Shaping an antibody against a UPF0033 domain-containing protein

The starting design is an antibody Fv that sits on its target, a UPF0033 domain-containing protein, with loops from both chains. All structures and outcomes here come from computation, and none has been measured in an experiment.

Starting design: VH: EVQLVQSGAEVKKPGSSVKVSCKASGGSFSSYGNSWVRQAPGQGLEWMGVIIAGYGVIDYAQKFQGRVTITADESTSTAYMELSSLRSEDTAVYYCARLNPGSFNDDVGYWGQGTLVTVSS VL: NFMLTQPHSVSESPGKTVTISCTRSSGSFDPDSVQWYQQRPGSAPTTVIYRGDKRPSGVPDRFSGSIDSSSNSASLTISGLKTEDEADYYCQSEDTPSVGYVFGGGTKLTVL

Target: MRGLFAFRTILCQDKAMTHIIDARGHRCPVPTLKLRRYLAEQPAGTTVVLLADDPMAQIDVPHFCNQNSYLLLSTETAAEGWRFEICRAD

This is the structural model for those sequences.
């Protein structure tokens, strides 16, 4: 049963359709709460960009993605913070 | 400590374009968002869009999508807003502003002095 | 998209307390996503409350902000009203899920 779901092609939406969540100036867990609120209402394949500048986001965002079966597509260092790209796989 | 200084007032004809500048001093230009907000005479505040240069982010209010272009020059700490196909309804004071929260310090929203754009024939 | 609704005007006497409401039409406020701006005639807006309840340096402690989840509204409260508090007040919040921002329609405060 799990193997059939693992065969699904992960189709993450193009960046041109990507929404951006600006969580800069917020301490954890606010960045991941904003992610949860948005992605819970979105279909599989939805991609979102999260901006954060709490250093704990480098730990909390990957952990949140693992706990929810979201794909962390990239983490990029930005001016005084980070830009995360996340896809809802299922 | 952050100062936002805008270019001077402009008078434009319908159908033309206007480009307003906003020079920042103090603070990290690349880190904060450079929002543009307008206010028509006797009316409220209306958000137009933002650029967050150091994060590669540009976003526009749907109402202005296709007419507004926001850019930044990090080397001069200057943001620009260009509004095209001007109509008389675009007569307003245009503000640049830092509307997003700063980091964990006491950074607060900062506003430029405003730029009056008058659209008349 | 959502709207922020404020009363058009409020008035109160010097020394009294006034509360200006800001009601979100759909979706819940994030707990720290509301700002309040003061605008005196002919001037650019200035921030009096950010992240729901925080005051910038130089803003008197008689200015306070709060969010009420049950009514899905934010409030700006000004106690000990002074004549210099006469201004327009705007609430503003972010448009989750985007970086966009929404302003309330503004409230004219008259101090009589």
């Amino acid at each position: 049963m799990r193997g059939l779901f693992a065969f699904r092609t992960i189709l993450c939406q193009d960046k041109a359709m990507t929404h951006i969540i600006d969580a800069r100036g917020h301490r954890c867990p606010v960045p991941t709460l904003k992610l949860r609120r948005y992605l819970a209402e979105q279909p599989a394949g939805t991609t979102v960009v999260l901006l954060a500048d709490d250093p704990m986001a480098q730990i909390d965002v990957p952990h949140f993605c693992n706990q929810n079966s979201y794909l962390l597509l990239s983490t990029e260092t930005a001016a005084e913070g980070w830009r995360f790209e996340i896809c809802r796989a299922d | 400590e952050v100062q936002l200084v805008q270019s001077g007032a402009e008078v434009k004809k319908p159908g033309s374009s206007v480009k307003v500048s906003c020079k920042a001093s103090g603070g990290s230009f690349s880190s904060y968002g450079n929002s543009w907000v307008r206010q028509a005479p006797g009316q409220g505040l209306e958000w137009m869009g933002v650029i967050i240069a150091g994060y590669g982010v540009i976003d526009y209010a749907q109402k202005f999508q296709g007419r507004v272009t926001i850019t930044a020059d990090e080397s001069t700490s200057t943001a620009y807003m260009e509004l095209s196909s001007l109509r008389s309804e675009d007569t307003a004071v245009y503000y640049c502003a830092r509307l997003n929260p700063g980091s964990f310090n006491d950074d607060v929203g900062y506003w430029g002095q405003g730029t009056l754009v008058t659209v008349s024939s | 998209n959502f709207m922020l609704t404020q009363p058009h005007s409020v008035s109160e006497s010097p020394g009294k307390t006034v509360t200006i409401s800001c009601t979100r039409s759909s979706g819940s406020f994030d707990p720290d996503s509301v700002q309040w701006y003061q605008q005196r005639p002919g001037s650019a807006p200035t921030t009096v409350i950010y992240r729901g309840d925080k005051r910038p340096s130089g803003v008197p402690d008689r200015f306070s902000g709060s969010i009420d989840s049950s009514s899905n509204s934010a409030s700006l409260t000004i106690s000990g009203l002074k004549t210099e508090d006469e201004a327009d007040y705007y609430c503003q919040s972010e448009d989750t899920p985007s970086v966009g921002y929404v302003f309330g329609g503004g409230t004219k405060l008259t101090v009589l």

Binder residues carry H: for the heavy chain or L: for the light chain, and residues without a prefix belong to the target. Numbering runs sequentially along each chain.

At the start, H:Tyr55 lies against Arg24, Leu51 and the turn around Ala79, while H:Ser31 hydrogen-bonds to Glu80. On the light chain, L:Arg51 meets Gly25, and L:Asp30 forms salt bridges with Lys34 and Arg37 on a target helix. This design is the current lead until a step improves on it.

Step 1. What happens with the mutations L:D30K and L:Y101F?

Prediction: The pair ranks lower and is dropped. L:Asp30 pairs with Lys34 and Arg37, so a lysine there plausibly turns attraction into repulsion, whereas L:Tyr101 only grazes Asp22. The variant cannot be placed reliably, leaving that explanation tentative.

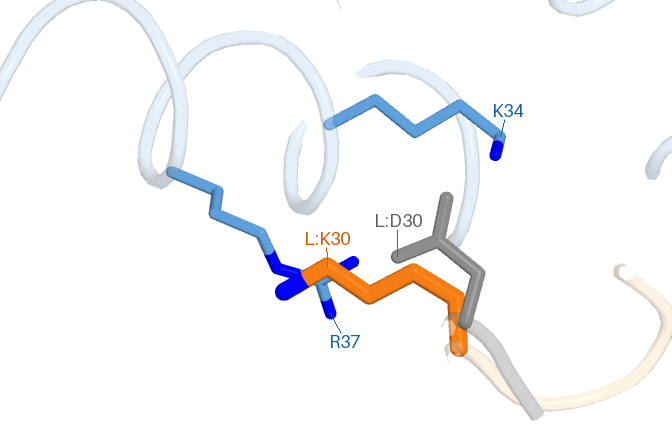
L:D30K is overlaid on the earlier pose, with the old side chain gray, the new one orange, and target residues Lys34 and Arg37 blue. The close-ups each come from a single predicted structure, whose polar contacts are dashed; some don't hold up in repeat predictions, and the text doesn't count them.

Step 2. How does H:G54S fare?

Prediction: It ranks about level, and glycine stays. The backbone hydrogen bond from H:Gly54 to Ala79 gives way to faint contact with Ala78 and Ala79, and neighbouring H:Tyr55 also lets go of Ala79. A small side chain seems tolerable despite these losses.

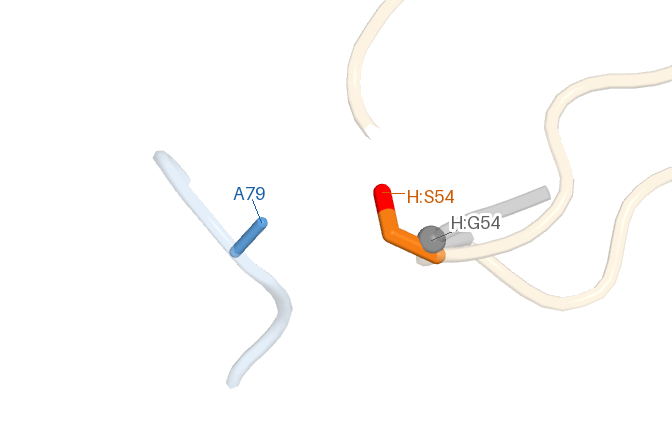
H:G54S is shown beside target Ala79.

Step 3. What does H:S28Y do?

Prediction: The ranking hardly moves, so the current lead stands. H:Ser28 just brushes Glu80, and the tyrosine finds no lasting partner, so its ring appears to add little.

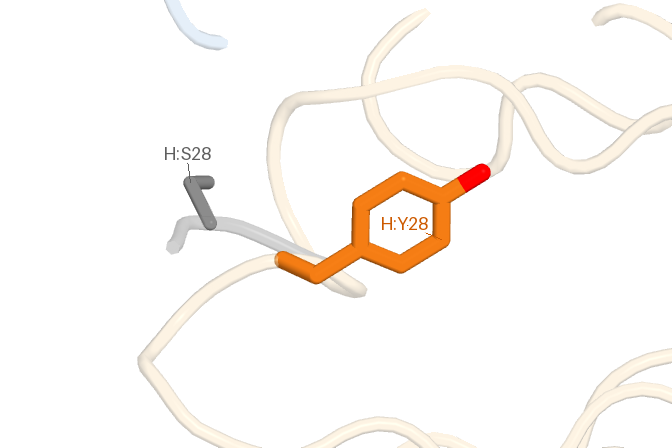
H:S28Y is shown with the old binder overlaid on the new pose.

Step 4. What about H:S28H?

Prediction: This mutation is expected to help and enters the current lead. Histidine turns a marginal contact into a hydrogen bond with Glu80, probably because its ring NH is well placed to reach the carboxylate. H:Phe104 also moves from Arg27, Asp53 and Asp54 onto Glu80, while the H:Ser103 backbone bonds to Asp53.

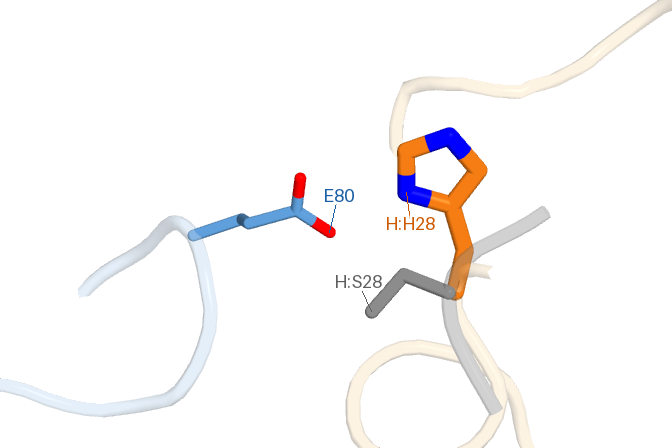
H:S28H is shown with target Glu80.

Step 5. How do H:F104Y and L:P97F fare together?

Prediction: They score below the current lead and are set aside. H:Tyr104 exchanges packing against Glu80 for a hydrogen bond. Where L:Pro97 skims Thr18 to Ile20, phenylalanine rests on Arg37 and Tyr38 and bonds through its backbone to His19. Elsewhere, hydrogen bonds from H:Ser31 to Ala79 and from the light-chain backbone to Arg37 disappear, perhaps outweighing those gains.

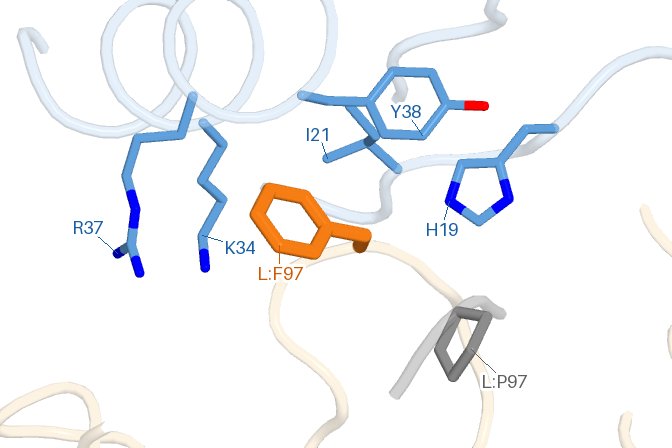
L:P97F appears with target His19, Ile21, Lys34, Arg37 and Tyr38, the old binder overlaid on the new pose.

Step 6. What if L:P97F comes with L:E94Q?

Prediction: This combination ranks higher, and both mutations are carried forward. L:Phe97 again bonds to His19 and lies against Tyr38, an aromatic pairing that proline cannot offer. L:Glu94 has no stable contact beforehand, while glutamine lightly meets Asp22. Removing a negative charge near that acid may be useful, but neither mutation is tested alone.

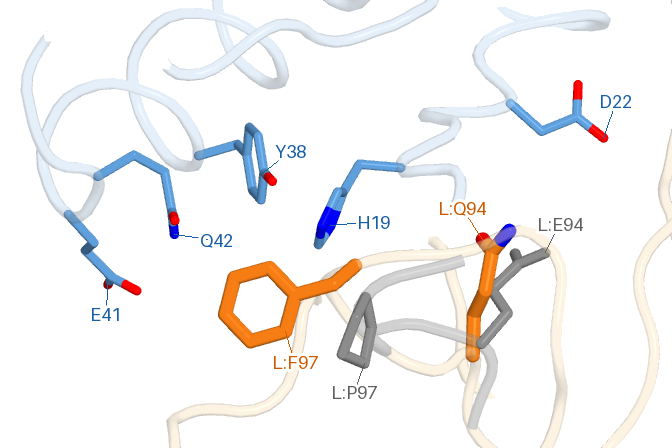
L:P97F and L:E94Q appear with target His19, Asp22, Tyr38, Glu41 and Gln42.

Step 7. What follows from H:H28S with L:T96S?

Prediction: The design scores far below the current lead and is discarded. Serine gives up the histidine's hydrogen bond and packing with Glu80, a likely cost. L:Ser96 gains only glancing contacts with His19, Tyr38 and Gln42, where threonine has no steady ones, and its share of the drop is unclear.

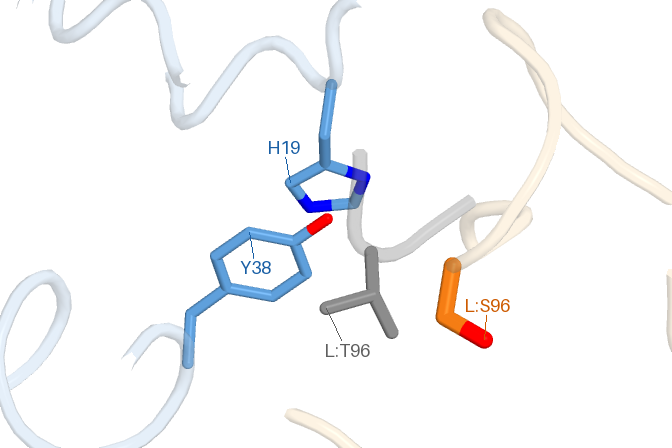
L:T96S appears near target His19 and Tyr38, the old binder overlaid on the new pose.

Step 8. What is the effect of H:Y55T and L:F29M?

Prediction: They are predicted to diminish binding sharply, and neither is kept. No dependable pose emerges. H:Tyr55 fits among Arg24, Leu51, Ala78 and Trp82 and bonds to the backbone of Ala79 and Gly81, a patch that threonine is probably too short to span. L:Phe29 has no lasting target contact, though it could support its own loop.

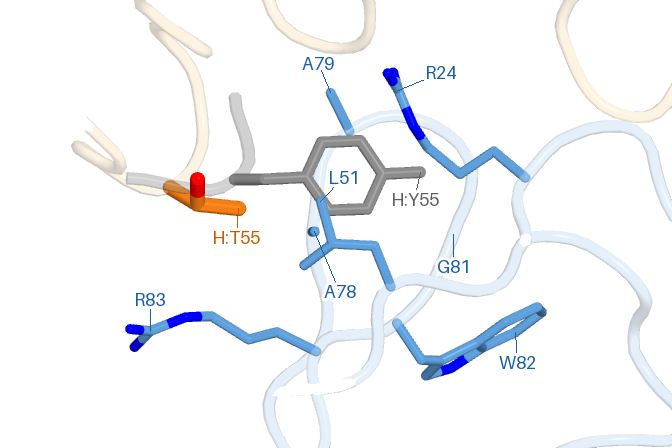
H:Y55T is overlaid on the earlier pose among target Arg24, Leu51, Ala78, Ala79, Gly81, Trp82 and Arg83.

Step 9. How about H:G54M with H:N100W?

Prediction: The variant ranks far lower and is dropped. Its position on the target is uncertain. In the current lead, H:Gly54 bonds backbone to backbone with Ala79 and H:Asn100 bonds to Asp22, so bulky replacements may crowd either close polar contact.

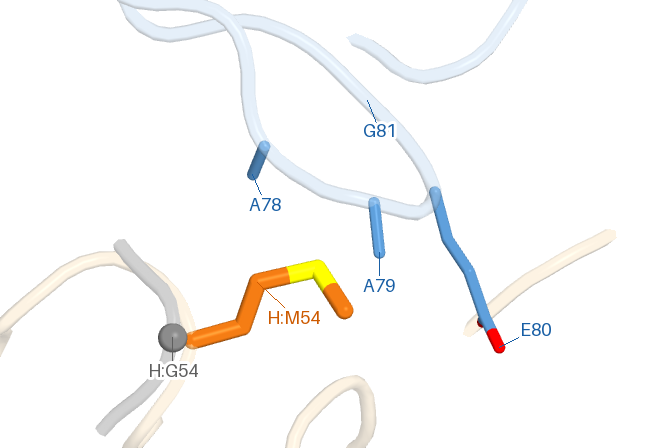
H:G54M is shown with target Ala78, Ala79, Glu80 and Gly81.

Step 10. What comes of H:Y32S and H:L99F?

Prediction: Together they are predicted to boost binding, and they join the current lead. Their own contacts do not explain it: H:32 grazes Arg24 before and after, and H:99 never settles on the target. However, H:Asn100 gains hydrogen bonds and packing with Arg24, suggesting that the pair reshapes the neighbouring loop. H:Tyr55 loses its bond to Gly81.

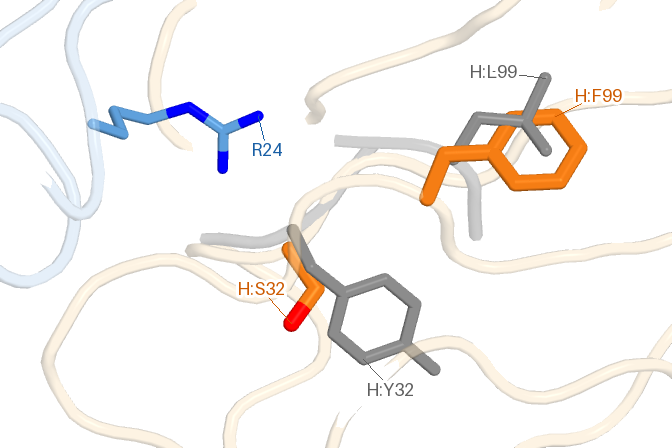
H:Y32S and H:L99F are shown with target Arg24.

Step 11. Where do H:F104Y and L:F29L leave the design?

Prediction: It ranks about the same, and neither is adopted. H:Tyr104 keeps the packing against Glu80, adds contact with Asp53 and bonds to that residue's backbone. Neither residue at L:29 engages the target steadily. The new hydrogen bond may simply repay the cost of taking a hydroxyl out of water.

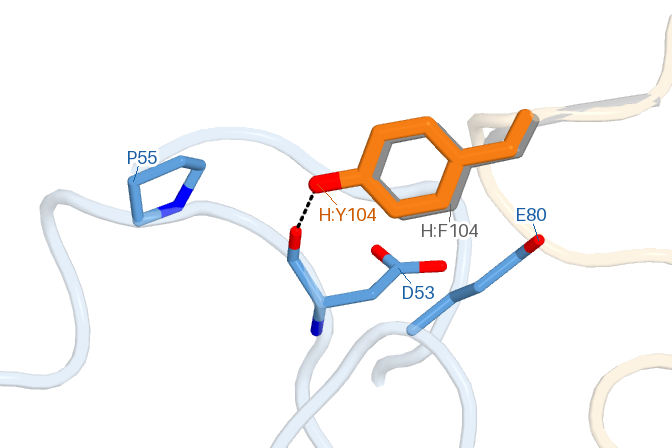
H:F104Y appears with target Asp53, Pro55 and Glu80.

Step 12. What do H:G54L and L:R51L bring?

Prediction: They are expected to hurt badly and are left out. The variant has no trustworthy pose. L:Arg51 lies along Gly25 and His26 and hydrogen-bonds to the Gly25 backbone, which a leucine side chain cannot do. Leucine at H:54 may also obstruct the approach to Ala79, so either could be responsible.

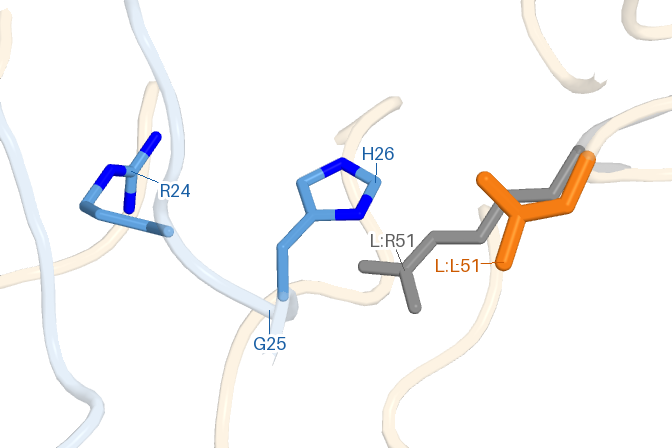
L:R51L is overlaid on the earlier pose beside target Arg24, Gly25 and His26.

Step 13. What if H:F104Y is paired with L:Y101K?

Prediction: The result ranks lower and is not kept. H:Tyr104 stays against Glu80 and adds a hydrogen bond to it, while L:101 has no regular target partner either way. H:Asn100, however, loses its bonds to Asp22 and Arg24, which may matter more than the gain.

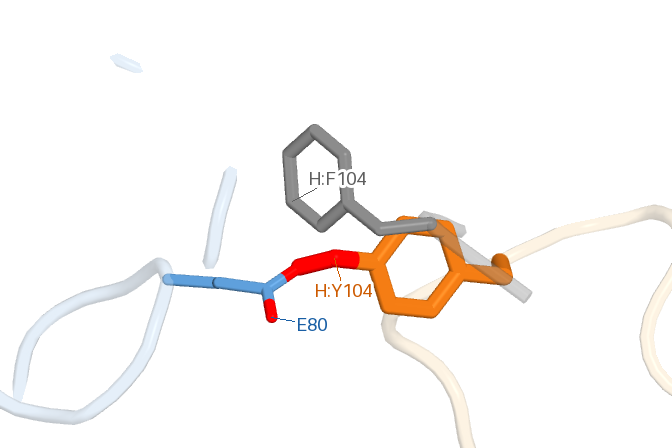
H:F104Y appears with target Glu80, the old binder overlaid on the new pose.

Step 14. How does H:G54R do alone?

Prediction: It scores far below the current lead, so glycine remains. Arginine forms a salt bridge with Glu80, but the backbone bond to Ala79 goes, as do the bonds from H:His28 and H:Ser31 to Glu80. Despite its complementary charge, the long side chain seems to disrupt the network around this turn.

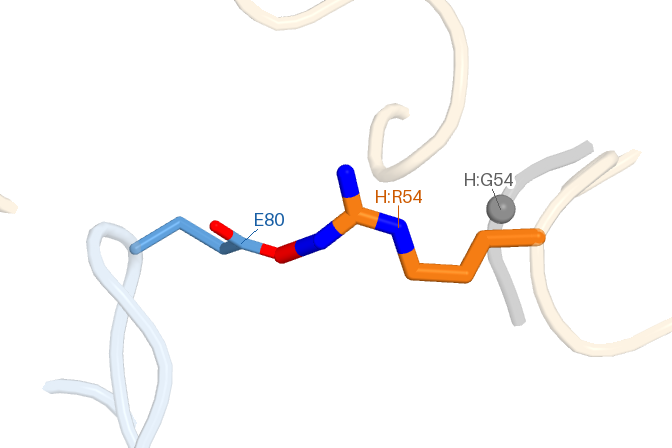
H:G54R is shown by target Glu80, the old binder overlaid on the new pose.

Step 15. What does H:G109P change?

Prediction: It is expected to hurt and is passed over. Neither residue holds on to the target, yet L:Arg51 loses its packing against Gly25 and His26. Proline restricts the backbone, so the effect may travel through the heavy chain's third binding loop.

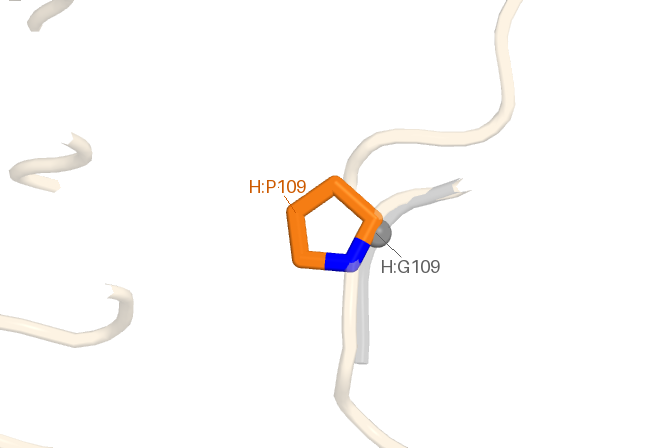
H:G109P is shown in close-up.

Step 16. How do H:S31N and L:R51Y compare with the current lead?

Prediction: They rank lower and are dropped. H:Asn31 keeps the backbone bond to Arg24 and adds a bond to Ala79, but both it and H:His28 stop bonding to Glu80. L:Tyr51 gives up the arginine's hold on Gly25 and His26. Either loss could account for the result.

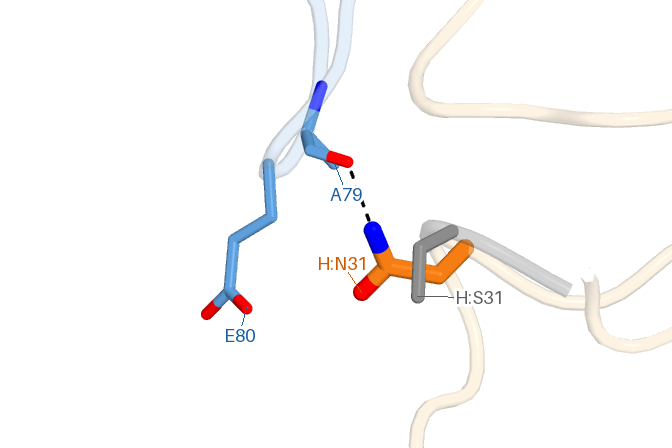
H:S31N appears with target Ala79 and Glu80.

Step 17. What does H:H28S do by itself?

Prediction: The reversion is predicted to diminish binding, so histidine stays. Serine scarcely reaches Glu80, H:Ser31 loses its own bond there, and H:Asn100 loosens from Arg24. This suggests that histidine, by bonding and packing with Glu80, steadies other contacts too.

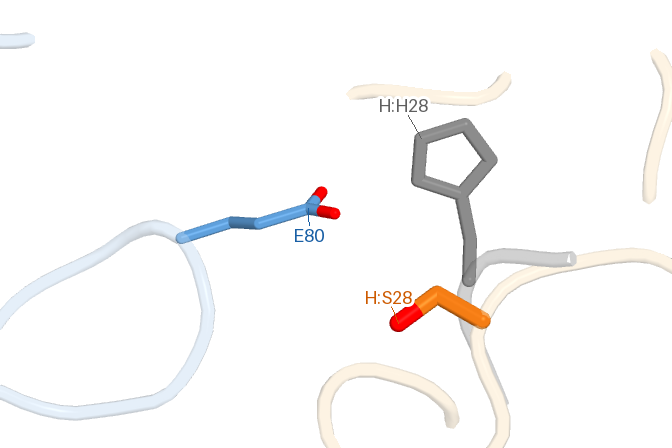
H:H28S is shown beside target Glu80.

Step 18. What about H:H28S with L:F97Y?

Prediction: The pair scores below the current lead and is not adopted. L:Tyr97 repeats the phenylalanine's contacts with His19, Ile20 and Tyr38. H:Ser28 does bond to Glu80 here but lacks the histidine's packing, and H:Ser31 and H:Asn100 both lose hydrogen bonds. A bond from H:28 alone seems insufficient.

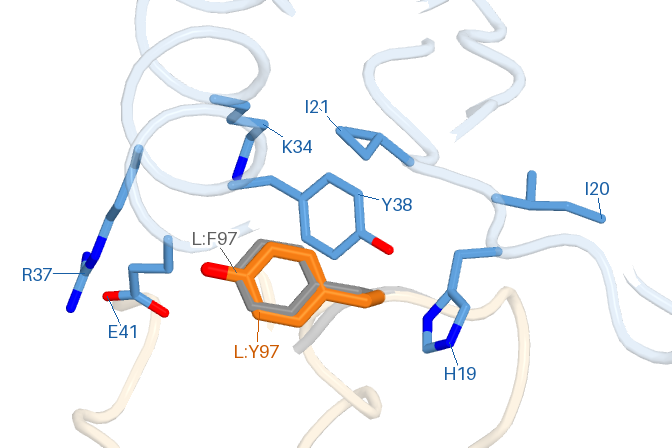
L:F97Y appears with target His19, Ile20, Ile21, Lys34, Arg37, Tyr38 and Glu41.

The best design overall comes from step 10 and carries H:S28H, H:Y32S, H:L99F, L:E94Q and L:P97F. It ranks far higher than the start, and its interface is modelled with confidence.

Final design: VH: EVQLVQSGAEVKKPGSSVKVSCKASGGHFSSSGNSWVRQAPGQGLEWMGVIIAGYGVIDYAQKFQGRVTITADESTSTAYMELSSLRSEDTAVYYCARFNPGSFNDDVGYWGQGTLVTVSS VL: NFMLTQPHSVSESPGKTVTISCTRSSGSFDPDSVQWYQQRPGSAPTTVIYRGDKRPSGVPDRFSGSIDSSSNSASLTISGLKTEDEADYYCQSQDTFSVGYVFGGGTKLTVL

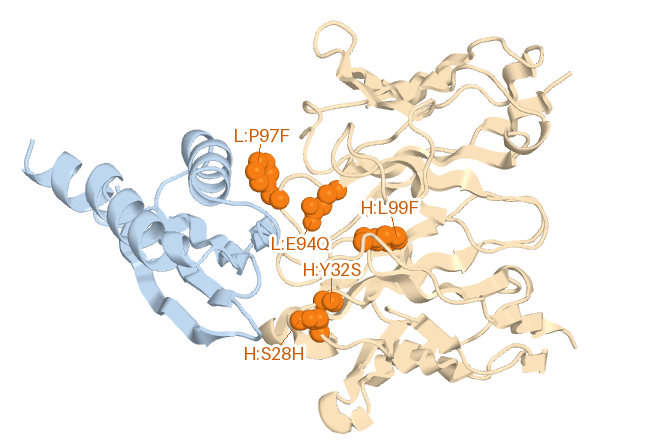
The final complex shows the target in pale blue, the binder in pale orange and the mutated side chains as orange spheres.

What does this target want from a binder? At the turn holding Ala79 and Glu80, the predictions favor histidine at H:28 to both bond and pack, and a very small residue at H:54. Single mutations support these two preferences. Paired mutations suggest keeping a short hydrogen-bond donor at H:31 and a broad aromatic at H:55 against Arg24 and Leu51.

Elsewhere the evidence also comes from pairs. The favored design has asparagine at H:100 for Asp22 and Arg24, accompanied by H:Ser32 and H:Phe99. Its light chain offers arginine at L:51 for the Gly25 backbone, an acid at L:30 for Lys34, and an aromatic at L:97 against Tyr38, together with neutral L:Gln94. The predictions disfavor long side chains at H:54, proline at H:109 and probably positive charge facing Lys34, and no pairing with tyrosine at H:104 brings a gain. Above all, they discourage adding a contact at the expense of the hydrogen bonds around Glu80 and Arg24.